# Designing a minibinder against a putative kinase from Eubacteriales

The target is a putative kinase from Eubacteriales.

Target sequence: MSKLYLICGNTAAGKSTYTKKLATEKNAISFSIDQWMQTLYGDDYNSKVHDMKWLLERCERCKNQIKEVAQGLLNSGIDVIFDFTFGDFESREFYRNWAKSLGIEVSLHFLDIPVDERKRRLRKRNKEKGETFSFEVTEEMFDYVEGLFKPPTDKELENGTVIRYEKEKNTL

Starting binder sequence: SKEELESILEKIKNSDDEKEILDFLIEFLNVLIASDLSPEEKIKFLSKVYNVLKEVSPNLAKFLEWLARQDWFQHHLFK

Folding the sequences together gives this model.
Amino acid sequence: MSKLYLICGNTAAGKSTYTKKLATEKNAISFSIDQWMQTLYGDDYNSKVHDMKWLLERCERCKNQIKEVAQGLLNSGIDVIFDFTFGDFESREFYRNWAKSLGIEVSLHFLDIPVDERKRRLRKRNKEKGETFSFEVTEEMFDYVEGLFKPPTDKELENGTVIRYEKEKNTL
Amino acid sequence: SKEELESILEKIKNSDDEKEILDFLIEFLNVLIASDLSPEEKIKFLSKVYNVLKEVSPNLAKFLEWLARQDWFQHHLFK
């Protein structure tokens, strides 16, 4: 029976990298809302002629089309991974209910990475700005959104997976 | 401009109609994205509109929480 995986993590938790690893391990097809928005519309957006509704409509169109494709994959026995940020309970609950209506099992994978490590990753990524770097997230923006993230509840994680980063304690 | 953003904030504060508040929020975001404000100033205005929304439209405050976390939104905000 096919599964839907939801990838949850705050800024710089490594959601994209983890998603690629999981897709290989499960022979699954993944969808990233950020990648779809950038690839399909990133160069088309022009703030002088397009309002914010234009971006919001494209985001909704992307998610609706992804759901259509994902339903076909899941019904054919292929696992699917959603990398949609999932920083709030309501977003996660929406897709859990959608999958339940299809008889599809959902597994939530939470990248529980400490803030200091996520900042370190952000600084490294910004410093190494190159061909794969899509945009710079400022530390000011990181700090602003840090408090907005709503981590998974204990109930949400009962059948989920938690990925942690733990430094070994130094006994010196 | 900062003056335009403050004017829209005042309109949001004085509205009790969800559809009207949403229209003003969209206008606010459009002005913010198109502005030449520094990243720090843009985040300051995001915080201002968020605090106003928490009082006048908790549902739209939640929407802004969701939007601010989207990498595609951050990309265009700071482009």

All structures and binding outcomes here are computational predictions, and none comes from an assay.

## 1. Candidate F63N

Which is predicted to bind more strongly, F63N or the parent sequence (the best design so far)? Neither; they look equivalent, so the parent stays.

Phe63, in the binder's fourth helix, rests against the target's Leu56. The smaller, polar asparagine finds no lasting partner, while binder Arg69 adds packing against target Asp88. The aromatic contact seems dispensable here.

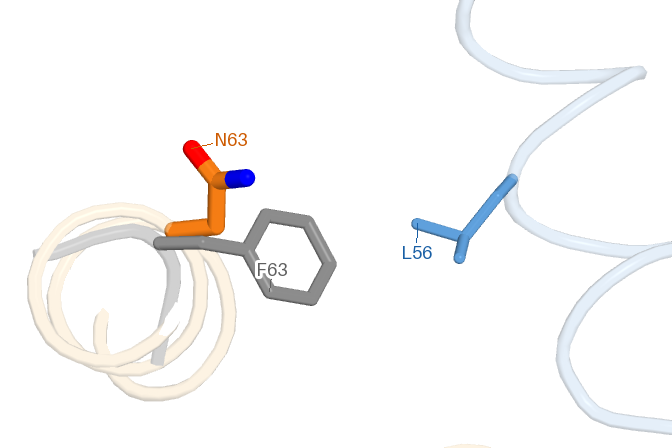
F63N beside target Leu56, with the old side chain in gray, the new one in orange and target residues in blue. Each close-up shows one of several predicted models, with close polar atoms joined by dashes; the description keeps to bonds found in a majority of the models.

## 2. Candidate S47R

Does S47R help, hurt or leave binding alone? It is predicted to be neutral and is not kept.

Ser47, in the binder's third helix, only grazes the target's Tyr144. Arginine is long enough to lie against that residue, but an added contact need not bring a net gain.

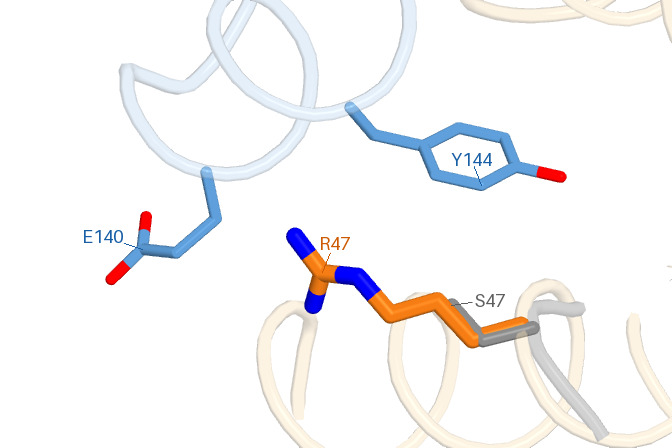
S47R with target Glu140 and Tyr144.

## 3. Candidate I33Y, E65I, W66Y

Do I33Y, E65I and W66Y together leave affinity intact? Yes, predicted affinity is about the same, and the parent stays.

The binder nevertheless docks differently. Its second helix loses the contact between position 33 and target Tyr45. In its fourth helix, Glu65 brushes target Leu148 and Lys150, whereas Ile65 meets Met52 and Leu55. Position 66 moves from target Cys59 to Phe135. With the whole pose changed, little can be learned about any single substitution.

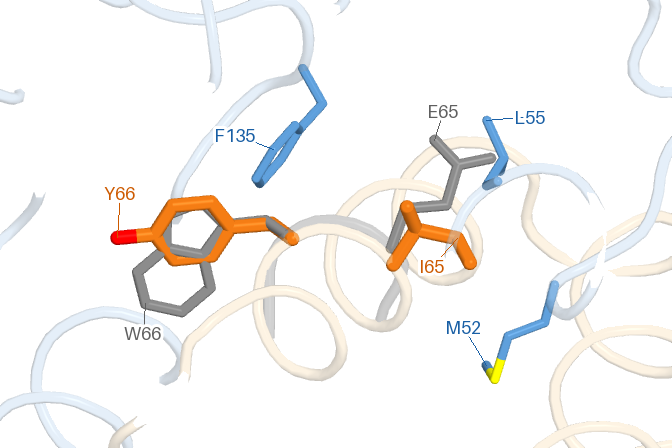
W66Y and E65I with target Met52, Leu55 and Phe135, the old binder laid onto the new pose.

## 4. Candidate E40K, I43V, H76I

Plainly put, do E40K, I43V and H76I help or harm binding? Neither, by prediction, so none is carried forward.

In the binder's third helix, Lys40 removes a like-charge pairing with target Glu140 but forms no salt bridge. Val43 reaches the same target residues as isoleucine: Glu140, Met141 and Tyr144. In the fifth helix, Ile76 keeps histidine's contacts with target Tyr45 and Leu55 but loses Gly42. Binder Ser47 also settles against target Tyr144. These changes may be individually small or may cancel.

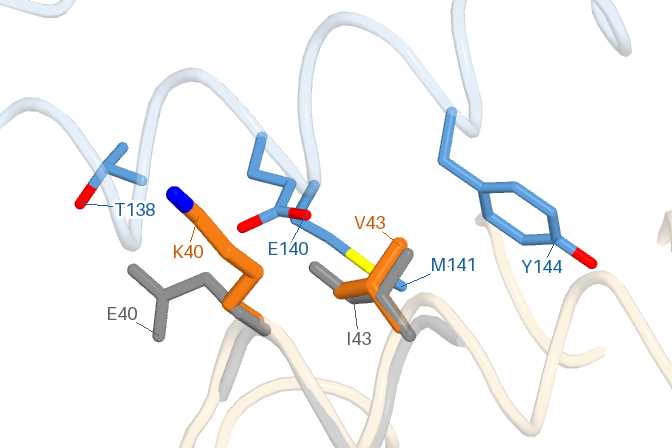
I43V and E40K with target Thr138, Glu140, Met141 and Tyr144.

## 5. Candidate L67M

What is the predicted effect of L67M on binding? Decline. The parent stays.

Leucine and methionine at this fourth-helix position both touch the target's Met52, and the only contact lost is between binder His76 and target Gly42. That hardly explains the result. Branched leucine may simply fit better than a flexible, unbranched chain.

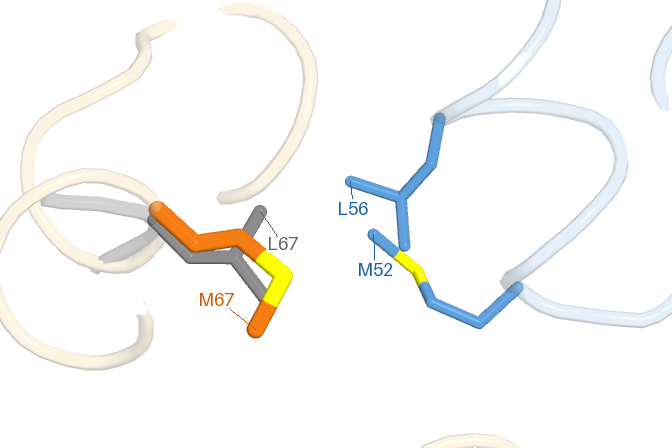
L67M with target Met52 and Leu56.

## 6. Candidate L64F

If we swap in L64F, does the binder hold the target any differently? Yes, it is predicted to hold on better, and this becomes the parent sequence.

Leu64, in the binder's fourth helix, has no lasting contact with the target, and phenylalanine only just reaches Tyr144. Elsewhere, the backbone of binder Leu46 gains a hydrogen bond to that tyrosine. The benefit may be indirect, with the larger ring adjusting how the binder's helices sit against the target.

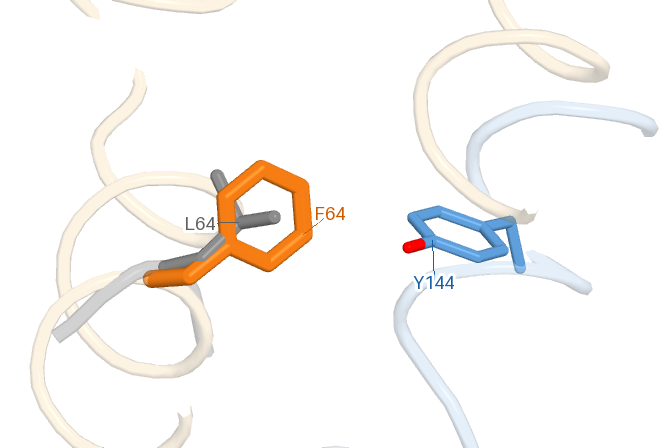
L64F with target Tyr144.

## 7. Candidate R69Q

How does R69Q rank against the parent sequence? The variant is predicted to bind more strongly and becomes the new parent, keeping Phe64.

In the outgoing parent, Arg69 of the fourth helix lies against target Leu148 and Phe149. Glutamine keeps Leu148, gives up Phe149, and reaches Gly87 and Val145, with a hydrogen bond to the Gly87 backbone. A shorter, neutral amide plausibly suits this mix of hydrophobic side chains and exposed backbone better than a long, charged group.

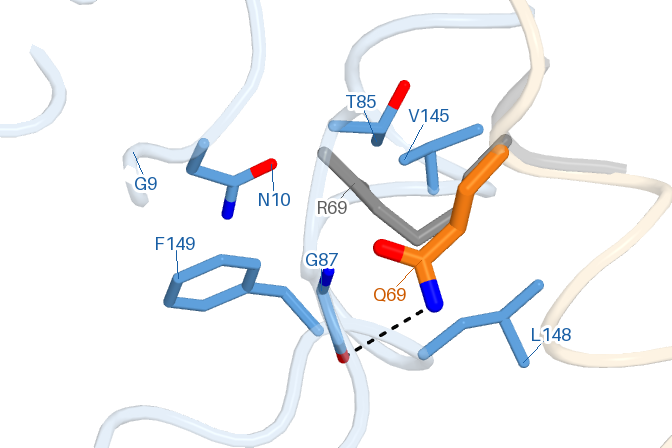
R69Q with target residues including Gly87, Val145, Leu148 and Phe149.

## 8. Candidate N30D, I43V, H76F

Is the combination of N30D, I43V and H76F helpful, harmful or neutral? The prediction is neutral, and the parent stays.

In the binder's second helix, Asp30 preserves asparagine's contacts with target Asp51 and Met52, including a hydrogen bond to the Met52 backbone, though it puts a negative charge near Asp51. Val43 keeps its partners, and Phe76 touches target Tyr45 and Leu55 as histidine does. The conserved contacts fit the unchanged outcome.

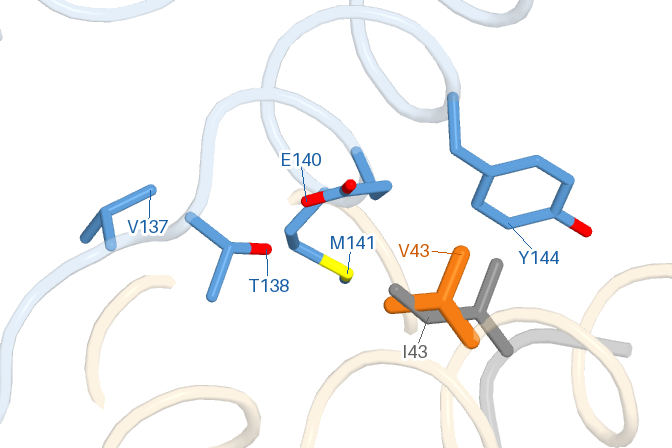
I43V with target Val137, Thr138, Glu140, Met141 and Tyr144.

## 9. Candidate I43V

Does I43V alone leave affinity intact? Yes, predicted affinity is intact, with no gain to justify replacing the parent.

Valine is one carbon smaller than isoleucine and is likewise branched and hydrophobic. It still meets target Glu140, Met141 and Tyr144, so the extra carbon appears unnecessary.

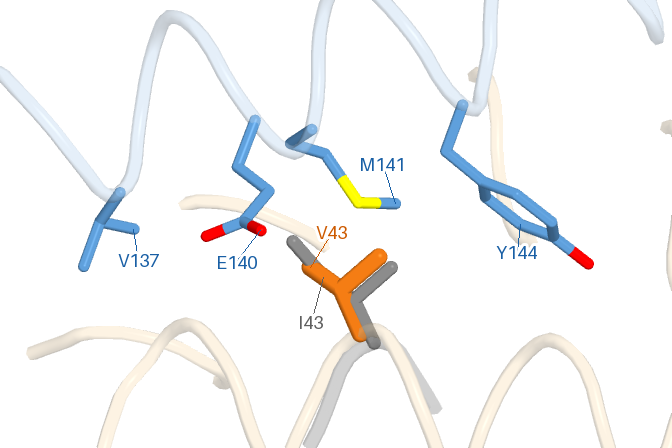
I43V with target Val137, Glu140, Met141 and Tyr144.

## 10. Candidate I43V, Y50H, D71G

Taken together, do I43V, Y50H and D71G help or harm binding? They are predicted to help, and all three enter the parent sequence.

Val43 again keeps its partners. In the binder's third helix, Tyr50 leans on target Leu148, whereas His50 makes a hydrogen bond to Tyr144. In the fifth helix, Gly71 removes a negative charge close to target Asp34 and hydrogen-bonds to that residue through its backbone. Binder His76 regains target Gly42, while Asn30 loses its packing with Met52 and Gln69 its bond to Gly87.

Since I43V is neutral alone, the histidine's bond and the relief of charge repulsion are the likelier causes, but their shares cannot be separated.

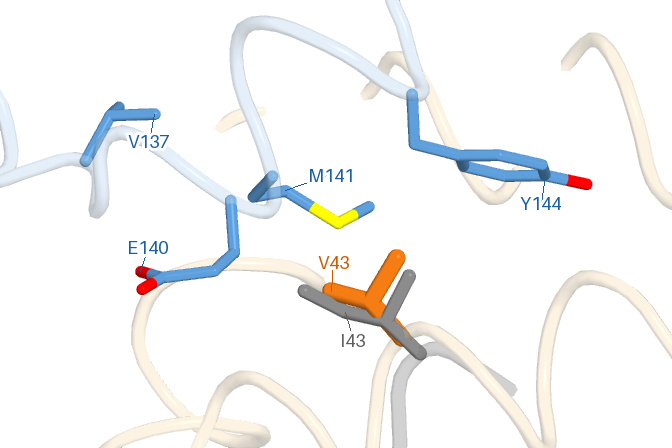
I43V, one of this candidate's substitutions, with target Val137, Glu140, Met141 and Tyr144.

## 11. Candidate N30Y, H50F, Q74M

What verdict sums up the predicted effect of N30Y, H50F and Q74M? Decline, and a large one. The parent stays.

The pose shifts. Tyr30 loses asparagine's contact with target Asp51 and its bond to the Met52 backbone. Phe50 cannot form histidine's bond to target Tyr144 and ends up against Met52. In the fifth helix, position 74 moves from target Met141 to Leu56. Binder Val43 and Leu46 also let go of Met141, and Trp66 of Cys59. The replaced polar groups may help set the binder's position, though no single substitution can be blamed.

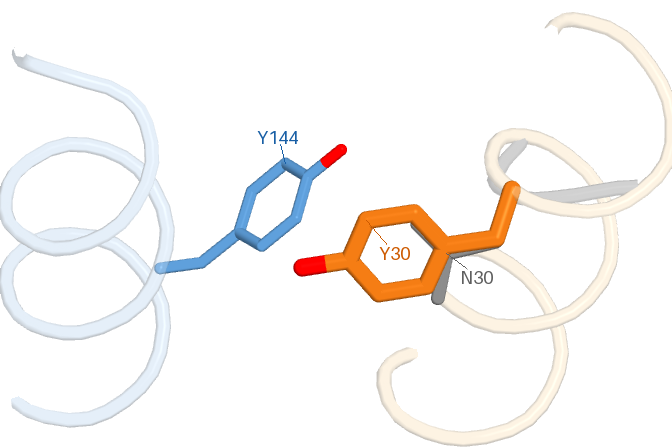
N30Y with target Tyr144, the old binder laid onto the new pose.

## 12. Candidate E40D

With E40D swapped in, does the binder's hold change? Not really; the prediction is much as before, and Glu40 stays.

The shorter aspartate touches target Glu140 and still places a negative charge beside it, so the chemistry changes little.

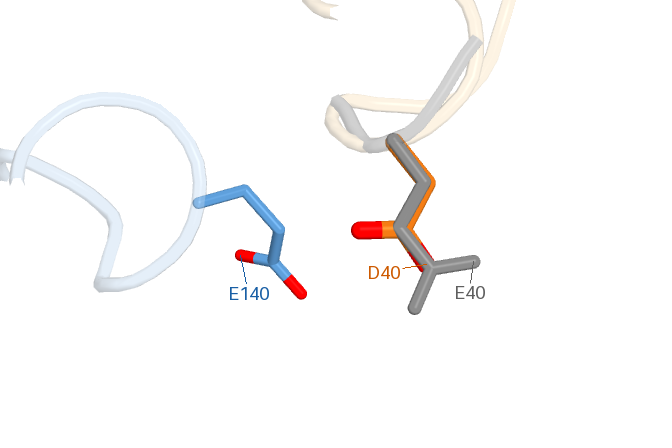
E40D with target Glu140.

## 13. Candidate Q69R

Which is expected to bind more strongly, Q69R or the parent sequence? The parent, by a wide margin, so Gln69 stays.

Glutamine sits against target Gly87 and Leu148. With arginine the binder docks differently, and the side chain forms a salt bridge with target Asp34 and touches Met37. A new salt bridge evidently does not guarantee a better complex. The starting design accommodates arginine beside Gly87 and Leu148, so the disruption probably depends on the substitutions adopted since.

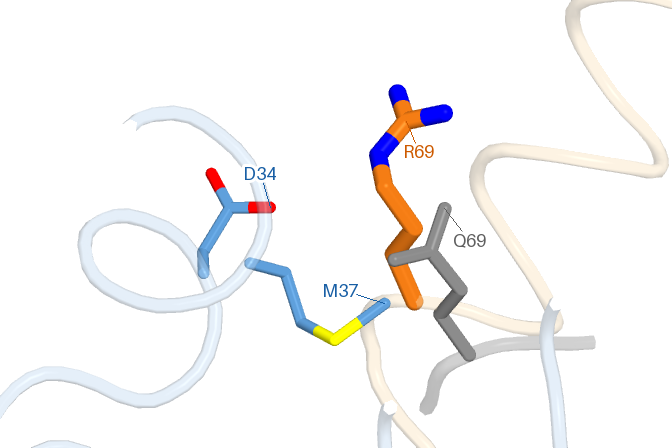
Q69R with target Asp34 and Met37, the old binder laid onto the new pose.

## 14. Candidate E40R

Does E40R rate as helpful, harmful or neutral? It is computed to be neutral and is not adopted.

Arginine removes the like-charge pairing and rests against target Glu140 without a salt bridge. Since both acidic and basic residues are tolerated, charge at binder position 40 seems to matter little, perhaps because water screens it.

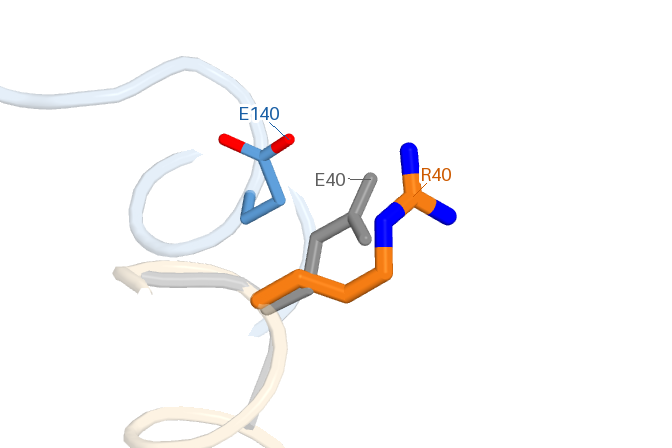
E40R with target Glu140.

## 15. Candidate L67W

Does affinity remain intact with L67W? No, predicted affinity drops, and Leu67 stays.

Tryptophan keeps leucine's contact with target Met52 and adds Leu56. However, binder Ile26 and Trp72 both lose Met52, with Trp72 gaining Leu56. The bulky ring probably disturbs the cluster around Met52. As methionine also fares worse, this site seems to need a particular shape as well as hydrophobicity.

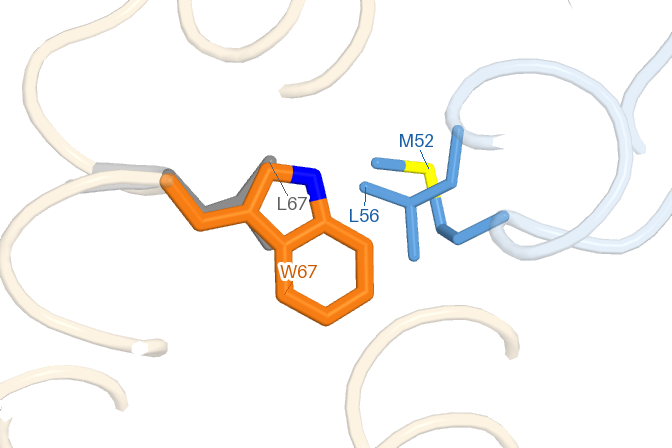
L67W with target Met52 and Leu56.

## 16. Candidate I26V, A34E, L77E

Do I26V, A34E and L77E help or harm binding? They are predicted to harm it severely, and the parent stays.

The binder adopts another pose. In its second helix, Ile26 nestles against target Asp51 and Met52, which valine scarcely reaches. Ala34 brushes target Ser47, while Glu34 has no lasting partner. Position 77, in the fifth helix, makes no stable target contact either way. Weaker packing at Met52 or the added negative charges could be responsible, but these effects cannot be told apart.

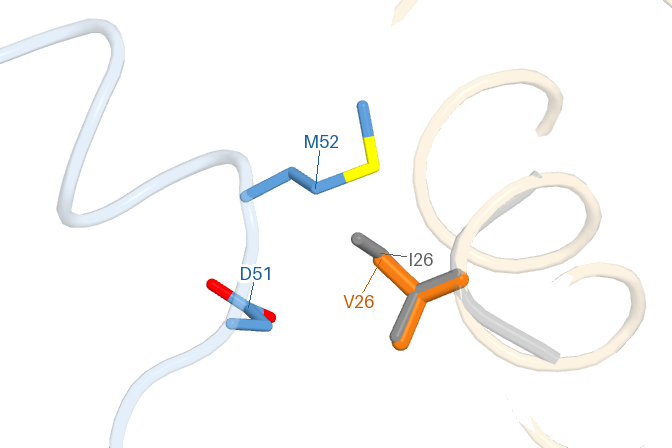
I26V with target Asp51 and Met52, the old binder laid onto the new pose.

## 17. Candidate A68E

What is A68E predicted to do to binding? Decline, and steeply. Ala68 stays.

This alanine in the binder's fourth helix lightly touches target Met141, Tyr144, Val145 and Leu148. With glutamate, the binder docks differently and position 68 lands against target Met52, Leu55 and Leu56. The original, largely hydrophobic site probably cannot accept a longer, charged side chain. Even a residue with faint contacts can be hard to replace.

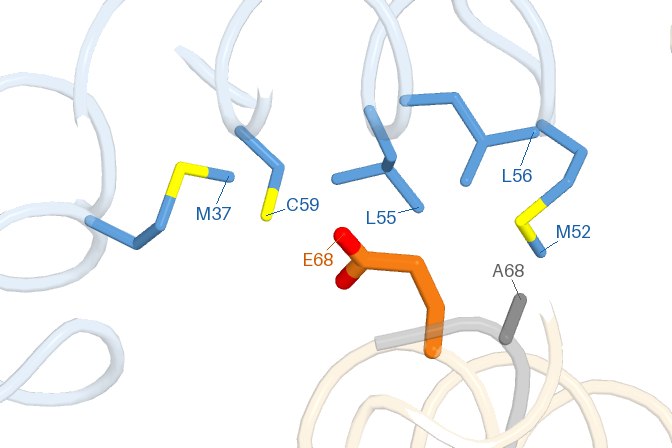
A68E with target Met37, Met52, Leu55, Leu56 and Cys59, the old binder laid onto the new pose.

## What this target wants from a binder

The best design overall is candidate 10, which carries I43V, Y50H, L64F, R69Q and D71G. It is predicted to bind far better than the starting design, and its interface is modelled with confidence.

Final binder sequence: SKEELESILEKIKNSDDEKEILDFLIEFLNVLIASDLSPEEKVKFLSKVHNVLKEVSPNLAKFFEWLAQQGWFQHHLFK

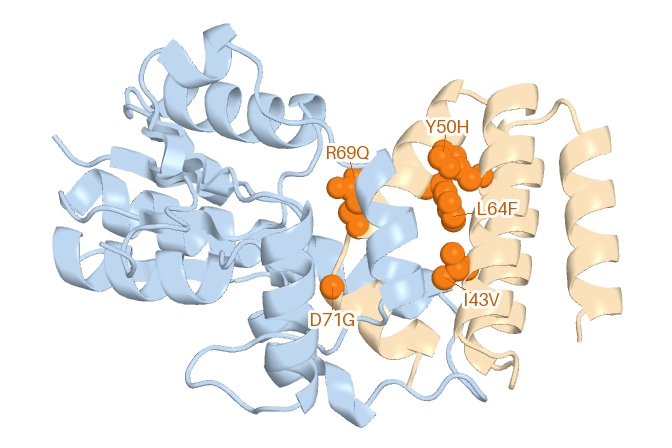
The final complex, with the target in pale blue, the binder in pale orange and the side chains that differ from the start as orange spheres.

The predictions favor a binder that covers two largely hydrophobic regions. The first centers on target Met52, surrounded by binder Ile26, Leu29, Leu67, Trp72 and Phe73, with Trp66 covering nearby target Leu56 and Cys59. Leucine is preferred at position 67 over methionine or tryptophan. The second spans target Met141, Tyr144 and Leu148. It suits valine or isoleucine at binder position 43, the existing Leu46, a small alanine at 68 and neutral glutamine at 69. Phenylalanine is favored at 64, perhaps indirectly.

Hydrogen bonds accompany this packing: binder Asn30 to the target's Met52 backbone, His50 to Tyr144, Gln70 to Thr85, and the backbones of Gly71 and Trp72 to Asp34. The modelled gain from His50 and Gly71 is seen only in combination. Binder Lys62 adds a salt bridge to target Glu90, though it is never varied.

Binder positions 40, 47 and 63 appear tolerant but offer no predicted gain with the residues tried. The predictions argue against glutamate at 68, a return to arginine at 69, and replacing the polar residues at 30, 50 and 74 together with more hydrophobic ones. They also disfavor trimming Ile26 while adding acids at 34 and 77. Each of these large predicted losses comes with a changed pose, so a new contact is best judged by whether the rest of the interface stays in place.